User: The target is a DUF2187 family protein from Lactobacillales.

Target sequence: MKIEFITQTPFGTIISLDDFAPDSKVIGAYITVDGKTLHQIKGIAVELRTEILVNKTDKLIEGQEVKFLQVA

Starting nanobody, numbered sequentially along the chain: DVQLVESGGGLVQPGGSLRLSCAASESSFTRYTTAWYRQGPGEQRELVAVILSTGNIRYADSVKGRFTISRDNAKNMVYLLMSNLRPEDTAVYYCNRSTFGPWGQGTQVTVSS

Predicted structure:
């Protein structure tokens, strides 16, 4: 799945995806766009599971392919 | 940042039909996921239908088989066709692409005899 757009907020960066996040628990799990850098999922939109929250300092851009990683 | 504008609401009898429209000034907004929500008096806003950028569609159980979401990329529009309307469908309807972005004023749908 890919990043559609990114919204900056005072409490973090919202990543809007082109598909639903996995049905499993994702808060505290990670995403990666390059297989090397891990970005922790800090939140998910409850009503529409296509929006996830990451840190403001995470460097992600539109169109990047996203892989979900399980909670360690 | 994209402001979406809802239109097409009105007063309709039970069993009637309406088509709601969702528009934006930003070209190609229909390439993104768009969702319709509704909020009845004193209720929390609830998801009604979503069309993903991939074209995949999902409906709330309460409207499945009666409502149809669609998009027209050439016109830069997303629609919600509502058929067989019931009094419990009475609400302000909103379209949005992000629950964290700005919400429009919505469009009122009233289903009453």
């Amino acid at each position: 799945m890919k990043i559609e757009f990114i919204t900056q907020t005072p409490f973090g960066t919202i990543i809007s995806l082109d598909d639903f996040a996995p049905d499993s628990k994702v808060i505290g799990a990670y995403i990666t766009v390059d297989g090397k850098t891990l970005h922790q999922i800090k939140g998910i939109a409850v009503e529409l599971r296509t929006e996830i929250l990451v840190n403001k300092t995470d460097k992600l851009i539109e169109g990047q392919e996203v892989k979900f990683l399980q909670v360690a | 940042d994209v402001q979406l504008v809802e239109s097409g609401g009105g007063l309709v009898q039970p069993g009637g039909s309406l088509r709601l429209s969702c528009a934006a000034s930003e070209s190609s907004f229909t390439r993104y996921t768009t969702a319709w929500y509704r909020q009845g008096p004193g209720e929390q806003r609830e998801l009604v239908a979503v069309i993903l950028s991939t074209g995949n569609i999902r409906y709330a159980d309460s409207v499945k088989g009666r409502f149809t979401i669609s998009r027209d990329n050439a016109k830069n529009m997303v629609y919600l066709l509502m058929s067989n309307l019931r009094p419990e469908d009475t609400a302000v309807y909103y379209c949005n692409r992000s629950t964290f972005g700005p919400w429009g004023q919505g469009t009122q749908v009233t289903v009453s005899s």

Reply: All structures and binding outcomes here are computed predictions, untested by experiment.

User: In the first round, does swapping the binder's leucine 52 to alanine and arginine 97 to glutamine leave binding better or worse?

Reply: Better, as predicted, so this becomes the working design. In CDR2, Ala52 keeps leucine's contact with target Phe20 but gives up Asp19. In CDR3, Gln97 only grazes target Phe5, where arginine packed. Binder Thr33 and Ser53 gain hydrogen bonds to the backbone of target Leu17 and Asp18. Smaller side chains may let the loops settle closer, though neither swap is tested alone.

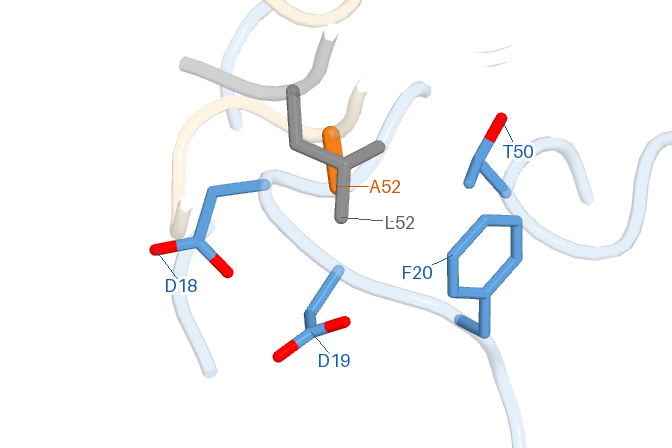
Leucine 52 to alanine beside target Asp18, Asp19 and Phe20, with the old side chain gray, the new one orange and target residues blue. Each close-up shows one of several predicted models, with close polar atoms joined by dashes; the text goes by what most predictions agree on, which may be fewer bonds.

User: What verdict would you give threonine 99 to serine with phenylalanine 100 to tyrosine?

Reply: Neutral; predicted binding is about flat, and the working design stays. Ser99 preserves threonine's hydrogen bonds to target Glu51. Tyr100 still rests on target Phe11 and Ile14 and also reaches Thr7 and Thr9, without evident benefit.

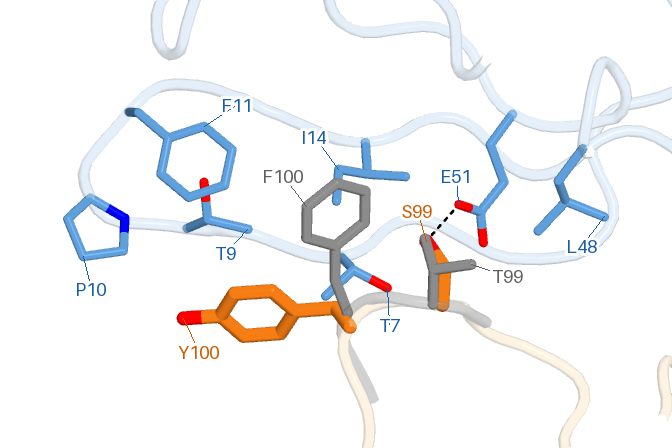
Threonine 99 to serine and phenylalanine 100 to tyrosine near target Phe11, Ile14 and Glu51.

User: Could tyrosine 32 to arginine with serine 98 to asparagine give a tighter hold?

Reply: Yes, a tighter hold is predicted, and both swaps join the working design. Arg32 in CDR1 lies against target Glu4 and Phe5, as tyrosine did. Asn98 trades serine's hydrogen bond to target Glu51 for one to Thr7 and packs against Phe5, plausibly anchoring CDR3 to that strand.

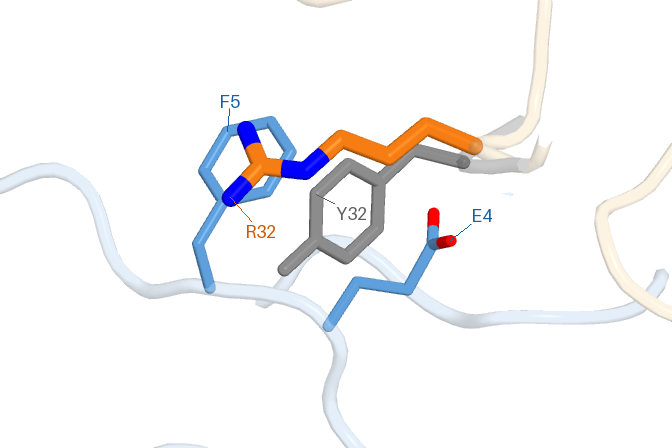
Tyrosine 32 to arginine beside target Glu4 and Phe5.

User: Is binding better or worse with asparagine 56 to phenylalanine and asparagine 98 to tyrosine?

Reply: Far worse in the prediction, so both are dropped. Asn56 hydrogen-bonded to target Asp19 and touched Phe20, while Asn98 bonded to Thr7. Rings may fit these polar sites poorly, but the variant has no reliable modelled placement to inspect.

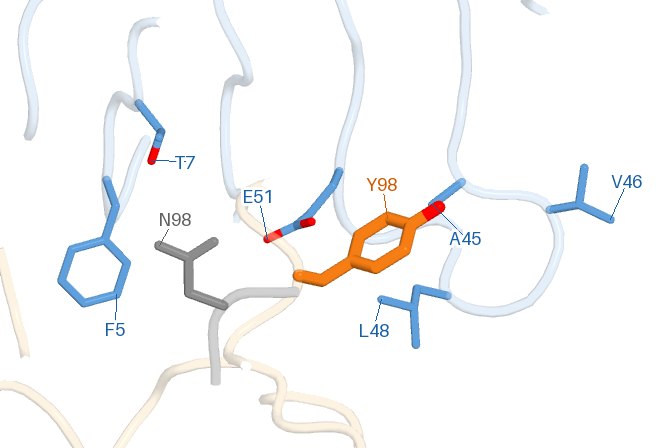
Asparagine 98 to tyrosine near target Phe5, Thr7 and Glu51.

User: What is the verdict on asparagine 56 to isoleucine with asparagine 98 to tryptophan?

Reply: Strongly unfavourable; predicted binding falls, and the working design stands. Again the complex is too uncertain to read. Isoleucine's side chain cannot hydrogen-bond to target Asp19, and tryptophan may be too bulky beside Thr7.

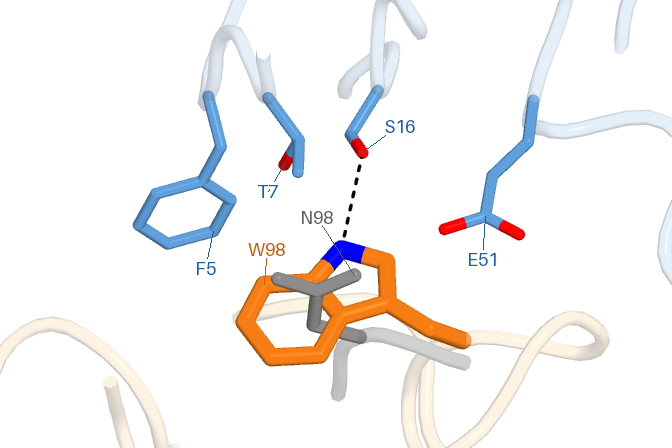
Asparagine 98 to tryptophan near target Phe5, Thr7 and Ser16.

User: Could arginine 32 to histidine with threonine 33 to leucine tighten the hold?

Reply: No, the predicted hold is looser, so neither is kept. His32 gains a hydrogen bond to target Glu4 but leaves Phe5. Leu33 keeps its backbone bond to Glu4, yet lacks the hydroxyl that tied threonine to Glu4 and the Leu17 backbone. Binder Ser53 also shifts from target Glu4 to Asp18. Disturbing this polar network is a likely cost.

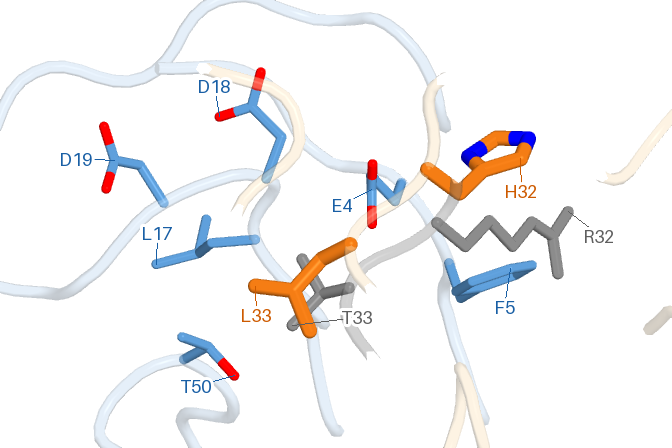
Arginine 32 to histidine and threonine 33 to leucine near target Glu4, Phe5 and Leu17.

User: Tell me whether threonine 33 to arginine with threonine 54 to glycine binds better or worse.

Reply: Much worse, by prediction, and both are discarded. Arg33 forms a salt bridge with target Glu51 but abandons the bonds to Glu4 and Leu17. Gly54 keeps its backbone bond to target Asp18 while losing threonine's packing and its bond to Asp19. A new charge pair apparently cannot replace those close contacts.

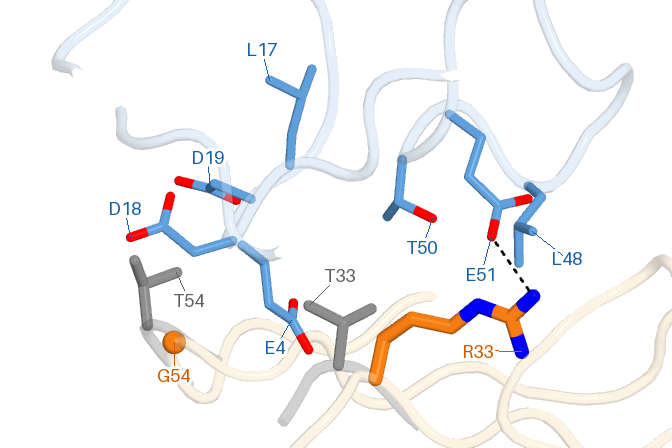
Threonine 33 to arginine and threonine 54 to glycine near target Glu4, Asp18, Asp19 and Glu51.

User: How would you judge asparagine 56 to phenylalanine with arginine 58 to lysine?

Reply: Very unfavourable for predicted binding, so the working design is unchanged. Arg58 lay against target Phe20 and formed a salt bridge with Asp23. Lysine retains the charge, but no trustworthy arrangement emerges to show its contacts. Losing Asn56 is common to this and both earlier unplaceable variants, making it a suspect.

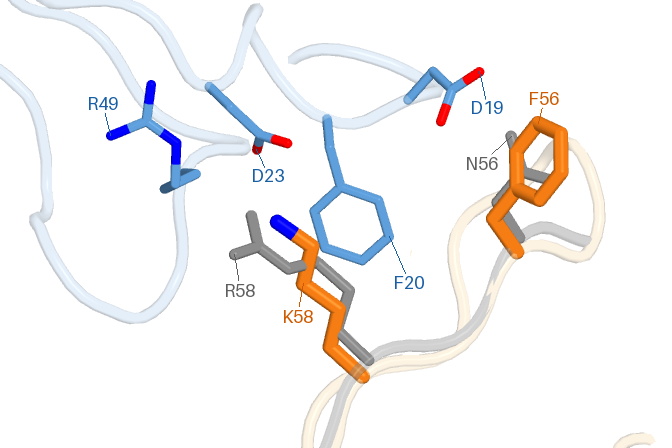
Asparagine 56 to phenylalanine and arginine 58 to lysine near target Asp19, Phe20 and Asp23.

User: Might arginine 32 to tyrosine with asparagine 98 to arginine hold the target more tightly?

Reply: Yes, the modelled hold is tighter, and this becomes the working design. Both positions keep their partners: target Glu4 and Phe5 for Tyr32, Phe5 and Thr7 for Arg98. Binder Phe29 now meets target Phe5, and Phe100 reaches Thr9. With tyrosine restored, only position 98 differs from the first round's design, so arginine earns the credit over serine. Its long chain may suit lying along Phe5 while bonding to Thr7.

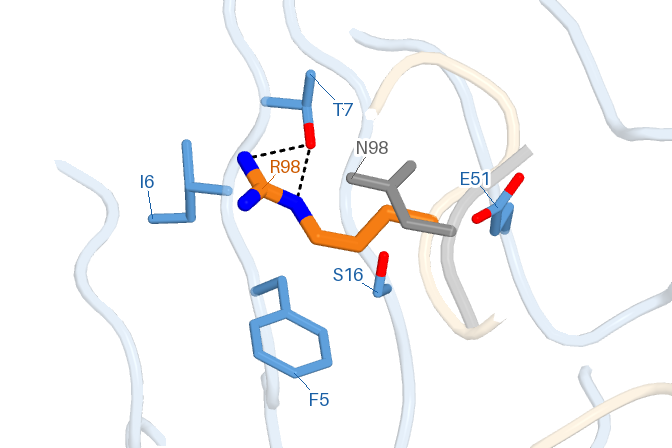
Asparagine 98 to arginine near target Phe5, Thr7 and Glu51.

User: Do tyrosine 32 to asparagine and alanine 52 to proline leave binding better or worse?

Reply: Worse, as modelled, and neither is retained. Asn32 still touches target Glu4 and Phe5, and Pro52 packs on Phe20, which alanine only brushed. However, binder Thr54 loses its packing on target Asp18 and Asp19 and its bond to Asp19, gaining one to the Asp18 backbone. Rigid proline may reshape CDR2.

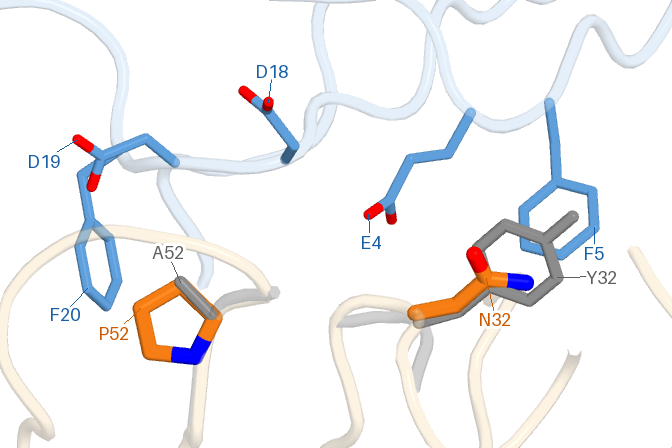
Tyrosine 32 to asparagine and alanine 52 to proline near target Glu4, Phe5 and Phe20.

User: What verdict goes to asparagine 56 to leucine with threonine 99 to methionine?

Reply: Strongly unfavourable; expected binding drops, so both are rejected. Leu56 touches target Phe20 but loses Asp19, and Met99 keeps only the backbone bond to target Glu51. Each replaces a hydrogen-bond donor beside an acidic group with a nonpolar side chain, which probably explains the decline.

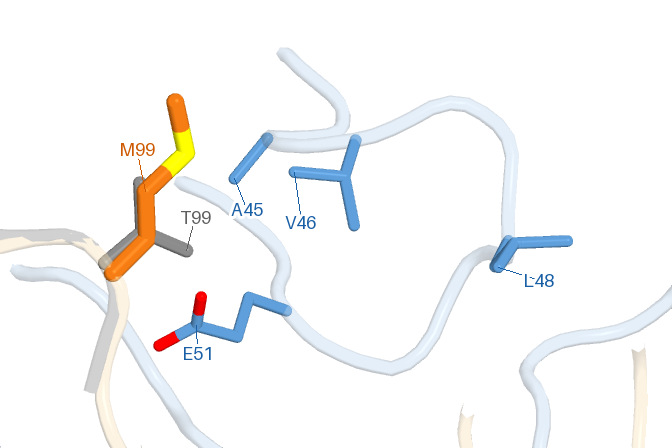
Threonine 99 to methionine near target Leu48 and Glu51.

User: Could arginine 98 to threonine with threonine 99 to serine strengthen the hold?

Reply: No, a far looser hold is predicted, and the working design remains. Thr98 loses target Phe5 and Thr7, and binder Phe100 slips off Thr9 and Phe11 toward Thr7. Ser99 keeps its bonds to target Glu51 and was tolerated in the second round, so shortening residue 98 is the likelier cause.

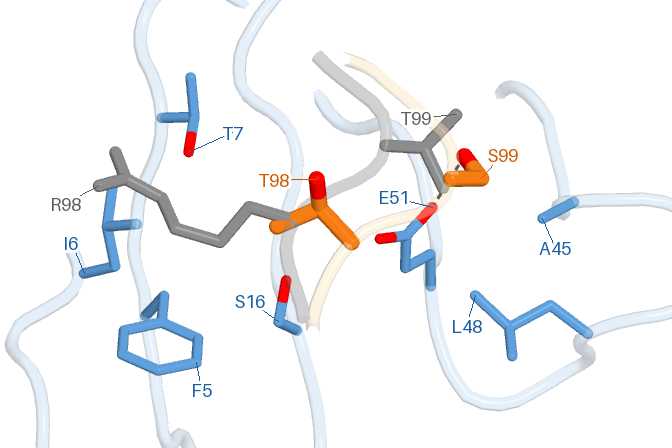
Arginine 98 to threonine and threonine 99 to serine near target Phe5, Thr7 and Glu51.

User: Better or worse with tyrosine 32 to methionine and isoleucine 57 to threonine?

Reply: Worse, in the prediction, so neither carries forward. Met32 packs against target Glu4 and Phe5 like tyrosine, and CDR2 residue 57 hardly reaches Phe20 either way. The contacts do not explain this result.

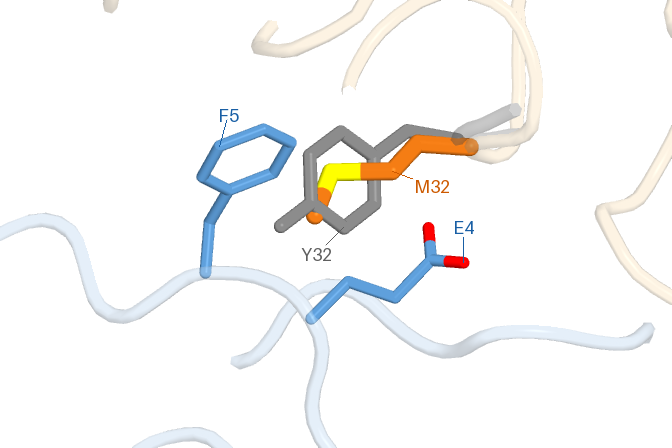
Tyrosine 32 to methionine beside target Glu4 and Phe5.

User: And the verdict on tyrosine 32 to histidine with threonine 54 to proline?

Reply: Unfavourable; computed binding goes down, and both are set aside. His32 keeps tyrosine's partners, but Pro54 loses the hydrogen bonds to target Asp18 and Asp19. Proline has neither a backbone NH nor a hydroxyl to donate. Binder Ser53 also loses its bond to target Glu4.

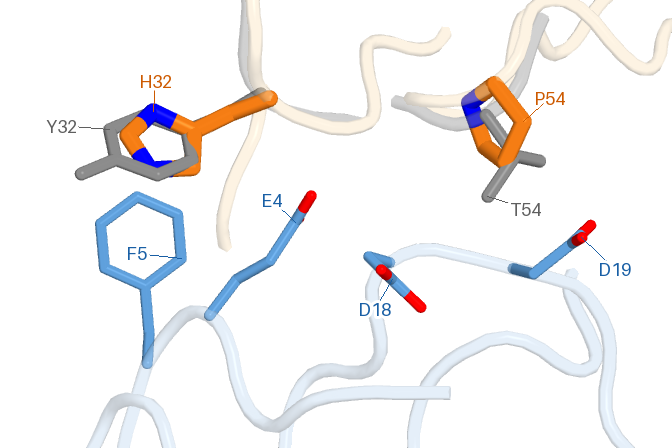
Tyrosine 32 to histidine and threonine 54 to proline near target Glu4, Phe5, Asp18 and Asp19.

User: Could threonine 33 to glycine with arginine 58 to tyrosine give a firmer hold?

Reply: No, the expected hold is much looser, so neither is adopted. Gly33 retains only the backbone bond to target Glu4, losing Leu17 and Thr50. Tyr58 still meets target Phe20 and removes a like-charge approach to Arg49, but forfeits the Asp23 salt bridge. Either loss could matter.

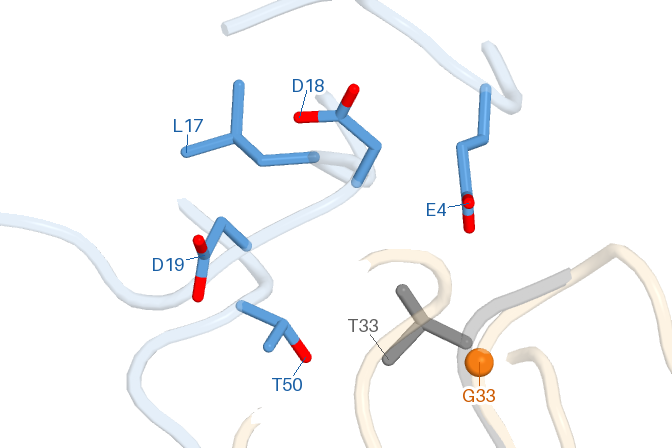
Threonine 33 to glycine near target Glu4, Leu17 and Thr50.

User: Tell me how the binder fares against the working design with threonine 33 to serine and serine 53 to tyrosine.

Reply: Far worse in predicted binding, leaving the working design in place. Ser33 preserves threonine's hydrogen bonds but no longer packs on target Thr50. Tyr53 stays against target Asp18 yet loses serine's bond to Glu4. This spot seems sensitive to size as well as polarity.

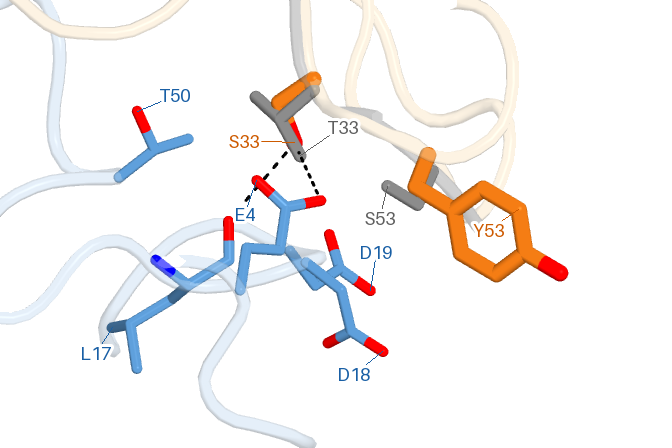
Threonine 33 to serine and serine 53 to tyrosine near target Glu4, Asp18 and Thr50.

User: How do you rate tyrosine 32 to lysine with arginine 58 to methionine?

Reply: Very unfavourable; modelled binding falls, and both are dropped. Lys32 keeps contact with target Glu4 and Phe5. Met58 still touches target Phe20, but being uncharged it cannot pair with Asp23, the most visible loss.

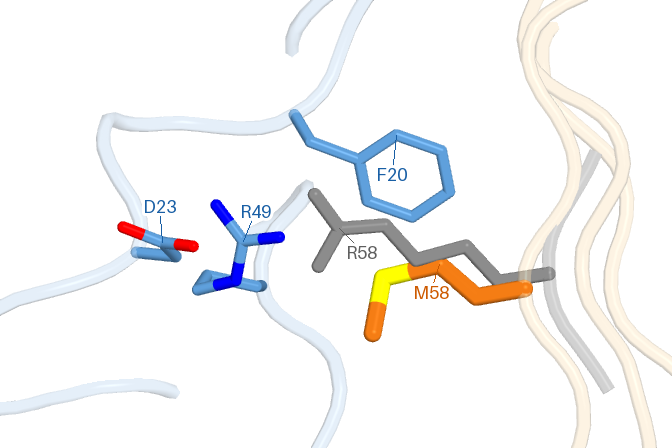
Arginine 58 to methionine near target Phe20, Asp23 and Arg49.

User: Could valine 50 to aspartate with threonine 54 to phenylalanine tighten the hold?

Reply: No, the predicted hold is far looser, so neither is kept, and the binder cannot be placed with confidence. Val50 in CDR2 sat against target Phe20 and Leu48, a greasy patch likely to disfavour a charge. Phe54 also lacks the hydroxyl that bonded to target Asp19.

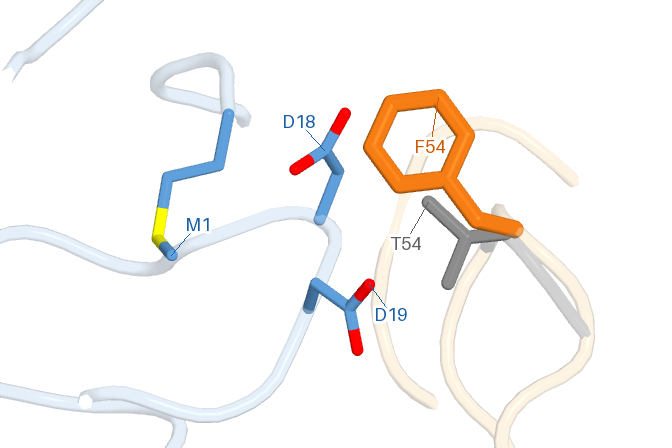
Threonine 54 to phenylalanine, laid onto the earlier design's pose, near target Met1, Asp18 and Asp19.

User: Which design is best overall?

Reply: The ninth round's, with a confidently modelled interface and far better predicted binding than the start. It carries leucine 52 to alanine, arginine 97 to glutamine and serine 98 to arginine.

Final sequence: DVQLVESGGGLVQPGGSLRLSCAASESSFTRYTTAWYRQGPGEQRELVAVIASTGNIRYADSVKGRFTISRDNAKNMVYLLMSNLRPEDTAVYYCNQRTFGPWGQGTQVTVSS

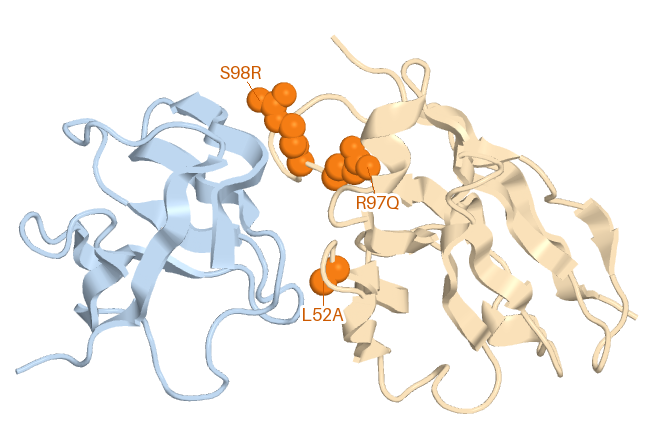
The final complex, with the target pale blue, the binder pale orange and side chains that differ from the start as orange spheres.

User: What does this target want from a binder?

Reply: The predictions favour small hydrogen-bond donors facing its acidic residues: binder Thr33 and Ser53 at target Glu4, Thr54 and Asn56 at Asp19, and threonine or serine 99 at Glu51. They favour binder Arg58 pairing with target Asp23, and Arg98 reaching Phe5 and Thr7. Nonpolar packing completes the interface, with binder Phe29 and Tyr32 on target Phe5, Val50 on Phe20 and Leu48, and an aromatic residue 100 on Phe11 and Ile14.

Since the swaps come in pairs, individual blame is mostly inferred. Still, the predictions argue against bulky or greasy replacements for the small donors, proline at binder 52 or 54, a negative charge at 50, and giving up Thr33, Asn56 or Arg58.